Student: This site on a DUF2541 family protein mixes backbone that can pair with a strand, aromatic rings and several arginines. How does a minibinder satisfy such different chemistry at once?

Target: MKISYGALLGAAALMFAGSALAADNVGAYGTVAQVTVNGSSSDDIYAARGRLVIDEGQQFYRTYQWAGTACNGKNLSEAEVANLMMALKDRRELTVTPLWKAGAGSTRCLVAYRITAIEVAQ

Starting binder: MIRRFKVTITNPKGKTKSATLDIDVDSLDSRITPLDDGSNLSDAEFAGRPELDIFEIPAIIVNMMSQIDPTKGDQTLTHTDDGNTFTITAERIQ

Predicted complex (target, then binder):
Amino acid sequence: MKISYGALLGAAALMFAGSALAADNVGAYGTVAQVTVNGSSSDDIYAARGRLVIDEGQQFYRTYQWAGTACNGKNLSEAEVANLMMALKDRRELTVTPLWKAGAGSTRCLVAYRITAIEVAQ
Amino acid sequence: MIRRFKVTITNPKGKTKSATLDIDVDSLDSRITPLDDGSNLSDAEFAGRPELDIFEIPAIIVNMMSQIDPTKGDQTLTHTDDGNTFTITAERIQ
């Protein structure tokens, strides 16, 4: 068995090139599925201070983290983490667009984010 | 490296739901594919939270799945949500 037929084709990217100063990668937006906060005694493999999991839809969950060995020098303040926790609490009304930089291995280091109100259709 | 688990969650009434969890050990990106074979409860009914809507169910699922250590083999865990205790059995299949 070697075929996994996924419908991941056809994403058309509209770019506004006229103000592109971002060195950061822009992740797909979604609702917050989880926020992890690690204390200083955590056994986290990268010693990360926390993680953000975004539900991108279609059963896919993308993970971002900050600080620790994989994201050294890329930390979030307590207020920045608290706003992610608010977005988790209010996930019926809010999406998050993560902005990230590559870390060690295949990790994504969260360096910024945008919180956007959802227009609820139902 | 992608690890694959068959995850079975048993609710307090003894009903089960199963899914395949594909997780990248480094990035921790994951895909959760339900293994539905018919006449199953909705996820809200299964969780004992019939008031939940489509925006709340993924967070509960991810919270349960995140307790699985992707670097280990077969695991059995318990999870409590709002007084309801679930058993999570992960069987590494890849």

Tutor: The binder's third strand pairs with target Gln59 and Tyr61, while its Asp29 forms salt bridges with target Arg62 and Arg108. Its helix runs past target Ala33, Gln34, Arg91 and Arg92. Every structure and effect here is computed, with no laboratory measurement. Each variant mutates the parent, the best binder so far.

Student: What does Pro58→Asn + Ala59→Ser do?

Tutor: The modelled interface improves greatly, making this the parent. In the helix, Ala59 rests against target Ala33, whereas serine hydrogen-bonds to target Arg91. Position 58 only grazes the target either way, though removing proline may relax the helix. Either mutation could be responsible.

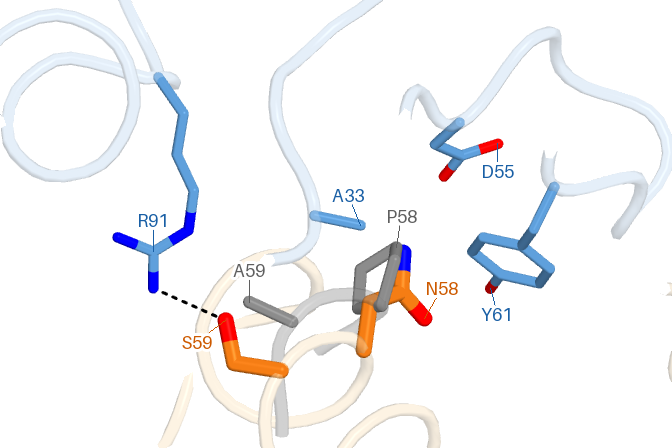
Pro58→Asn + Ala59→Ser, with old side chains gray, new ones orange, and target Ala33, Asp55, Tyr61 and Arg91 blue. Each close-up shows one of several predicted models, with close polar atoms joined by dashes; some don't hold up in repeat predictions, and the text doesn't count them.

Student: And Ile32→Val + Asn58→Leu?

Tutor: It comes out behind in the prediction. Valine keeps the strand's backbone pairing with target Gln59 but, one carbon shorter, loses isoleucine's packing against target Tyr61. That is a plausible cost, although Leu58, still making little contact, may contribute.

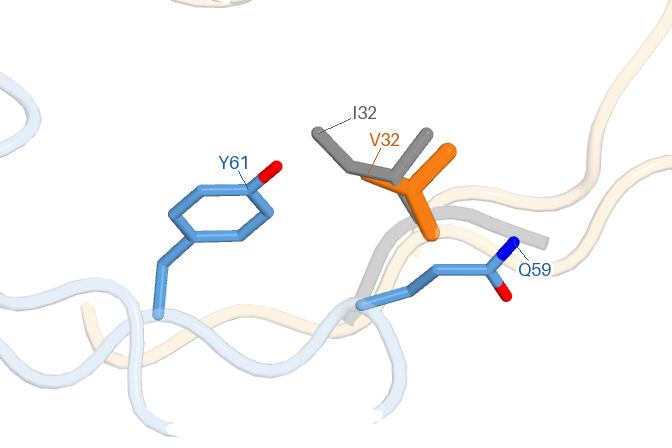
Ile32→Val beside target Gln59 and Tyr61.

Student: How about Ile32→Ala + Phe55→Gln?

Tutor: The modelled interface deteriorates sharply. Alanine also falls short of target Tyr61. In the helix, Phe55 lies against target Arg91 and Arg92, with a backbone hydrogen bond to Arg91; glutamine keeps only the Arg92 packing. Flat rings suit arginine's broad surface, so both mutations probably remove useful contact.

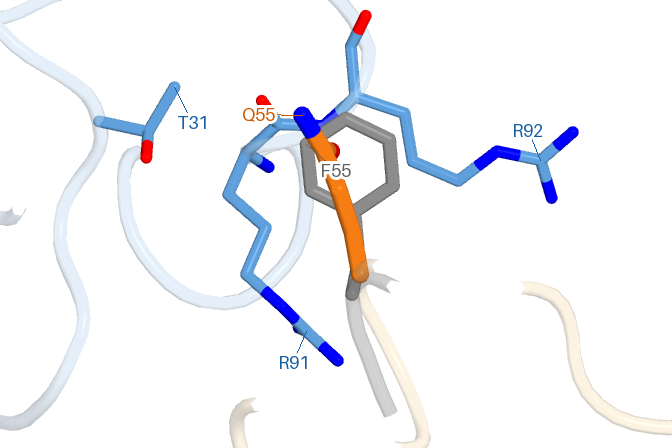
Phe55→Gln near target Thr31, Arg91 and Arg92.

Student: What of Ser30→Gln + Glu56→Asp + Ser59→Gln + Ile88→Lys?

Tutor: Together they are predicted to be neutral, so the parent stays. Gln30 preserves backbone pairing with target Tyr61, and Gln59 in the binder still hydrogen-bonds to target Arg91. Asp56 bridges to target Arg91 as well as Glu56's partner, Arg92, while binder Asp29 loses target Arg108. Position 88 has no lasting contact. Gains and losses may cancel.

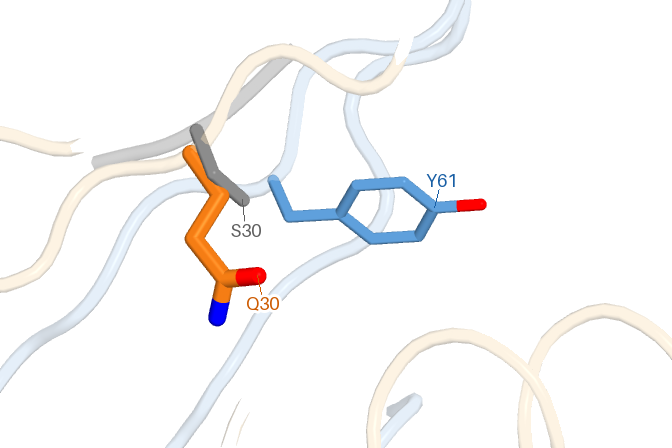
Ser30→Gln beside target Tyr61.

Student: Ser27→Leu + Ser66→His?

Tutor: This is predicted to weaken binding greatly, and the binder shifts position. Leu27 still lies against target Ser106, but the loop's backbone hydrogen bond there disappears. His66 in the helix loses serine's hydrogen bond to target Gln34. Either site may lack room for a larger residue.

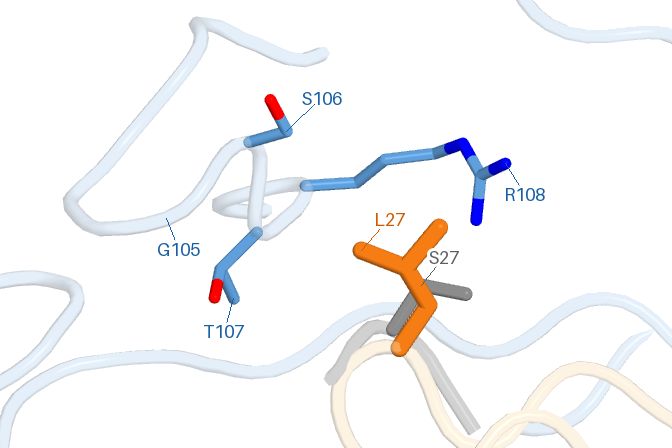
Ser27→Leu by the target segment from Gly105 to Arg108.

Student: What happens with Asp24→Ala + Asp26→Thr + Asp29→Ser + Arg31→Met?

Tutor: It falls far behind in the prediction, with no reliable placement of the binder. In the parent, Asp24 hydrogen-bonds to target Ser106, Asp26 skims the surface, Asp29 holds target Arg62 and Arg108, and Arg31 hydrogen-bonds to target Gln58's backbone. Removing three acids near target arginines plausibly spoils the charge match.

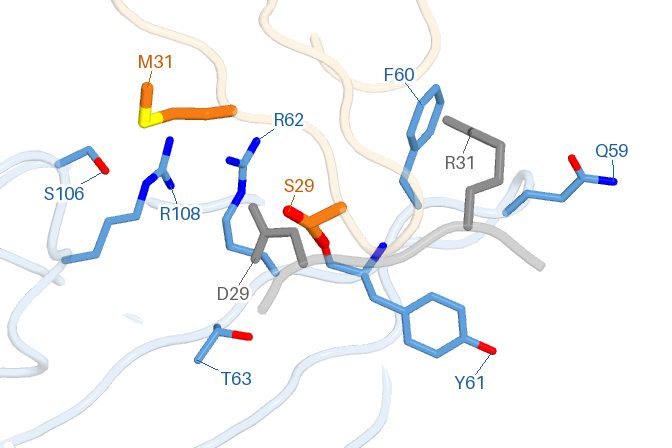
Asp29→Ser + Arg31→Met with target Phe60, Arg62 and Arg108.

Student: And Ser30→Asn + Glu56→Lys?

Tutor: The pair is predicted to be strongly deleterious, and the binder's placement is uncertain. Ser30 pairs with target Tyr61 through its backbone, and Glu56 bridges to target Arg92. Lysine would put positive charge beside that arginine, so repulsion is a likely cause, though asparagine may also disfavor the strand.

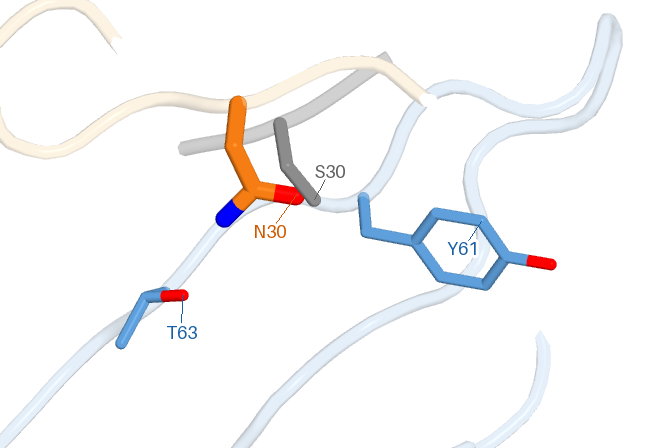
Ser30→Asn, laid onto the parent's pose, near target Tyr61 and Thr63.

Student: What about Val25→Pro + Ser30→Leu + Ala47→Tyr + Phe55→Tyr?

Tutor: These are predicted to boost binding, and all four carry forward. Leu30 adds hydrophobic contact with target Tyr61 to the backbone pairing. Tyr55 keeps phenylalanine's arginine contacts and also reaches target Thr31. Binder Asn58 and Ser59 gain hydrogen bonds to target Asp55 and Ala33's backbone, respectively. In the loops, Pro25 brushes target Ile45 and Tyr47 makes no stable contact. Closer packing may explain the gain, but no mutation is isolated.

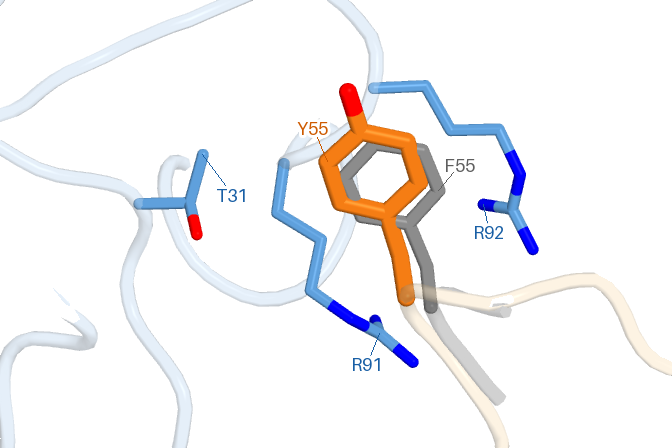
Phe55→Tyr with target Thr31, Arg91 and Arg92.

Student: Arg31→Trp + Pro34→Phe?

Tutor: Predicted binding is essentially unchanged, and the parent stands. Tryptophan keeps arginine's contact with target Phe60 but loses its hydrogen bond to target Gln58. Phe34 gives up proline's faint contact with target Gln59. Binder Asp29 again loses target Arg108, while new hydrogen bonds nearby may compensate.

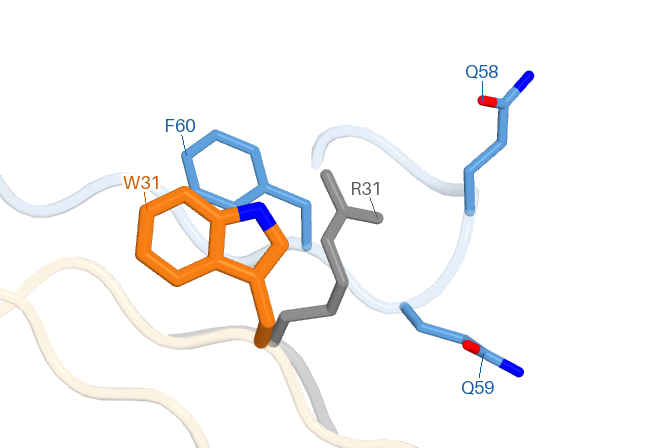
Arg31→Trp beside target Gln58, Gln59 and Phe60.

Student: How does Leu28→His + Asn63→Ser fare?

Tutor: It is predicted to diminish binding. Histidine retains leucine's contacts with target Arg51 and Thr63. On the helix, serine loses Asn63's hydrogen bond to target Gln34, perhaps because it is too short. That is the clearer loss, although binder Asp26 also drops a backbone bond to target Tyr46.

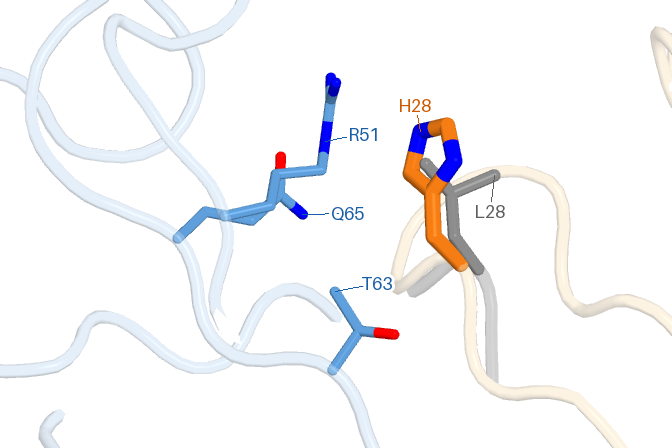
Leu28→His near target Arg51, Thr63 and Gln65.

Student: And Asp26→His + Leu30→Lys?

Tutor: The prediction is about level, so neither is kept. His26 loses the loop's bond to target Tyr46 and its packing on target Ser106. Lys30 keeps backbone pairing with target Tyr61 but loses leucine's packing, and binder Asp29 releases target Arg108. These contacts appear dispensable here.

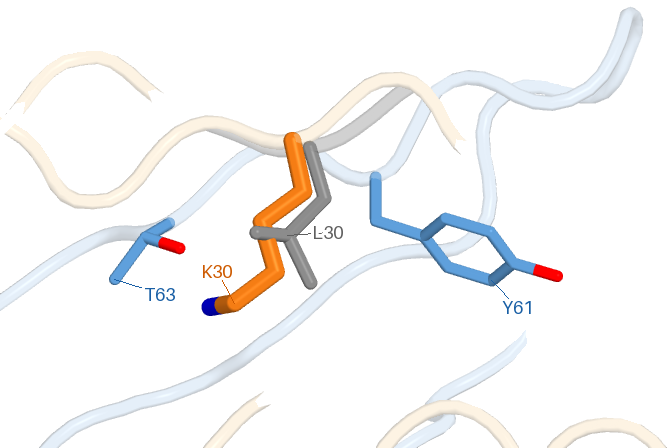
Leu30→Lys beside target Tyr61 and Thr63.

Student: What does Pro34→Tyr + Asn63→Phe give?

Tutor: The modelled interface deteriorates. Tyrosine makes fuller contact with target Gln59 than proline does, but Phe63 cannot replace asparagine's hydrogen bond to target Gln34. Both variants that remove Asn63 fall behind, suggesting that its amide matters, though each has a second mutation.

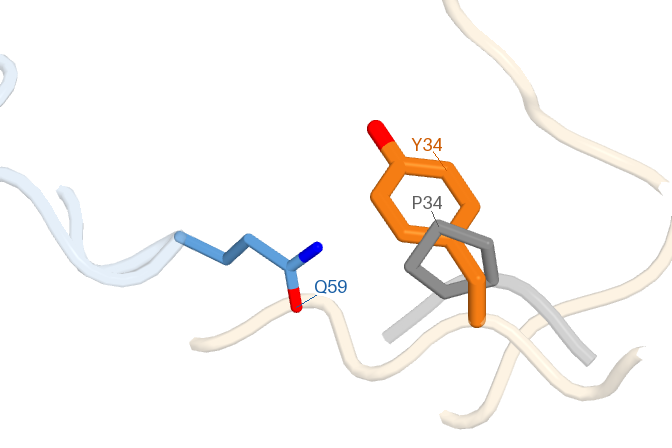
Pro34→Tyr beside target Gln59.

Student: Ile61→Leu + Gln67→Glu?

Tutor: The pair is predicted to be beneficial and joins the parent. Neither helix position holds a contact with the target before or after, and binder Ser66 even loses its hydrogen bond to target Gln34. The contacts do not explain the gain; leucine's preference for helices or the extra negative charge might.

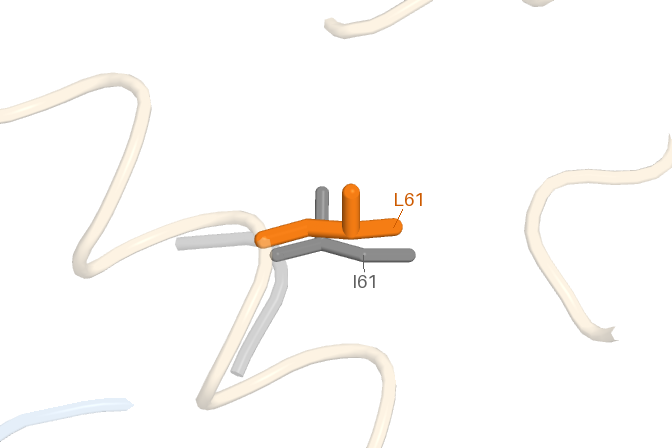
Ile61→Leu, with no target residue close enough to draw.

Student: What about Leu30→Gln + Ser59→Gln + Met65→Ile + Ser66→Ala?

Tutor: Predicted binding weakens markedly. Gln30 keeps both contacts with target Tyr61, position 65 stays off the interface, and position 66 only grazes target Gln34. Glutamine at 59, however, loses serine's hydrogen bonds to target Ala33 and Arg91, and binder Tyr55 loses its hold on target Thr31 and its bond to Arg91. The helix seems unseated, but glutamine at 59 is tolerated in an earlier variant, so context probably matters.

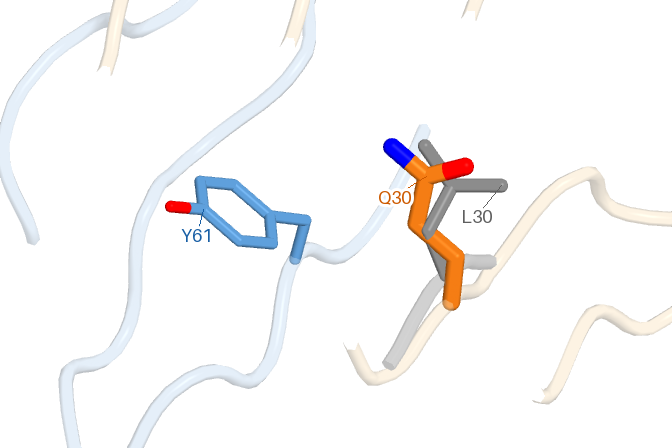
Leu30→Gln beside target Tyr61.

Student: And Asp29→Asn + Ile32→Glu?

Tutor: It comes out far behind in the prediction. Asparagine keeps aspartate's packing and its hydrogen bond to target Thr63 but, being uncharged, loses both salt bridges. Glu32 lies against target Gln59 instead of Tyr61. Since neutral variants also lose the bridge to target Arg108, the Arg62 bridge and Tyr61 packing are the likelier costs.

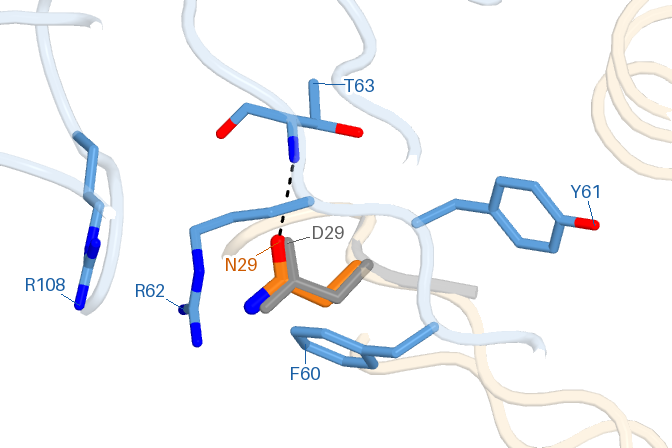
Asp29→Asn among target Phe60, Arg62, Thr63 and Arg108.

Student: How about Leu28→Tyr + Leu30→Arg?

Tutor: This is predicted to be neutral, leaving the parent in place. Tyrosine reproduces leucine's contacts with target Arg51 and Thr63. Arg30 loses packing against target Tyr61 but keeps the backbone pairing, which seems to be that position's main job. Binder Ser66 regains its bond to target Gln34.

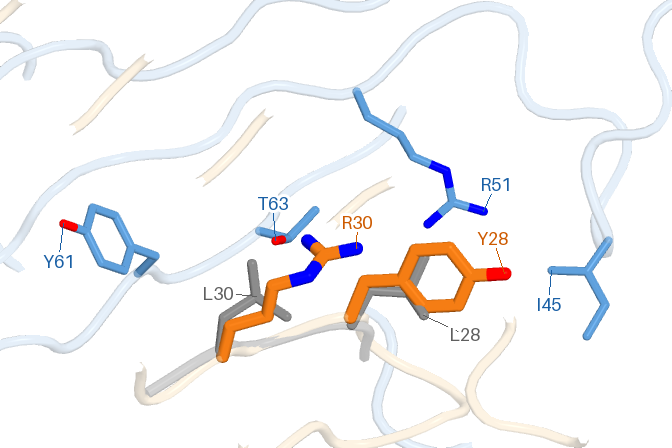
Leu28→Tyr + Leu30→Arg with target Ile45, Arg51, Tyr61 and Thr63.

Student: And Leu28→Met + Ser66→Ala?

Tutor: These are predicted to weaken binding. Methionine keeps target Thr63 but loses leucine's packing against target Arg51, and new contacts from binder Asp26 do not make up the difference. Alanine, like serine, only skims target Gln34, though it lacks a hydroxyl to bond there. Either mutation could matter.

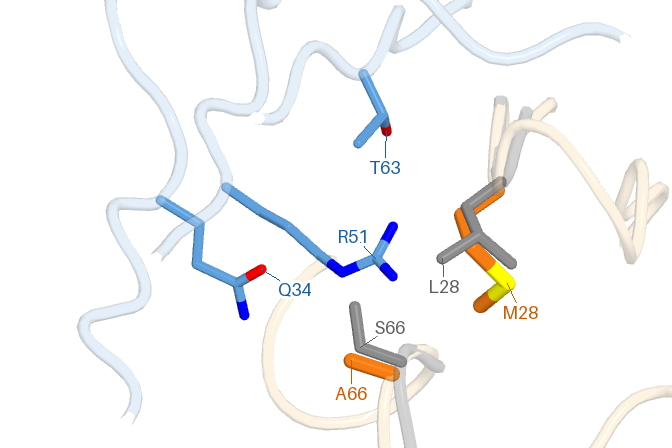
Leu28→Met + Ser66→Ala near target Gln34, Arg51 and Thr63.

Student: Which design is best overall?

Tutor: The parent carrying Val25→Pro + Ser30→Leu + Ala47→Tyr + Phe55→Tyr + Pro58→Asn + Ala59→Ser + Ile61→Leu + Gln67→Glu. It is far ahead of the start in the prediction, with a confidently modelled interface.

Final binder: MIRRFKVTITNPKGKTKSATLDIDPDSLDLRITPLDDGSNLSDAEFYGRPELDIYEINSILVNMMSEIDPTKGDQTLTHTDDGNTFTITAERIQ

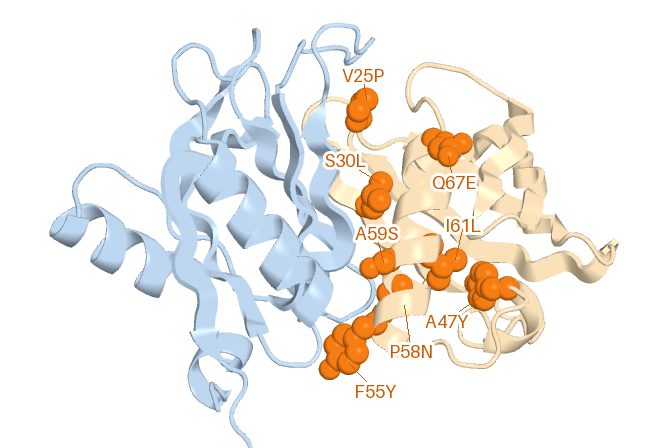
The final complex, with the target pale blue, the binder pale orange and side chains that differ from the start as orange spheres.

Student: So what does this target want from a binder?

Tutor: Mutations always come in groups, so the assignments are inferences. Along the binder's strand, the predictions favor backbone pairing with target Gln59 and Tyr61, an acid at 29 facing target Arg62, and a hydrophobic side chain at 32 long enough to reach Tyr61. Leucine or tyrosine at 28 covers target Arg51 and Thr63, while position 30 accepts varied side chains.

Along the helix, they favor an aromatic residue at 55 against target Arg91 and Arg92, an acid at 56 for Arg92, serine at 59 bonding to target Ala33 and Arg91, and asparagine at 63 for target Gln34. They disfavor removing the acid at 29, placing positive charge at 56, shortening Ile32 or making it acidic, and enlarging the serines at 27 and 66 together.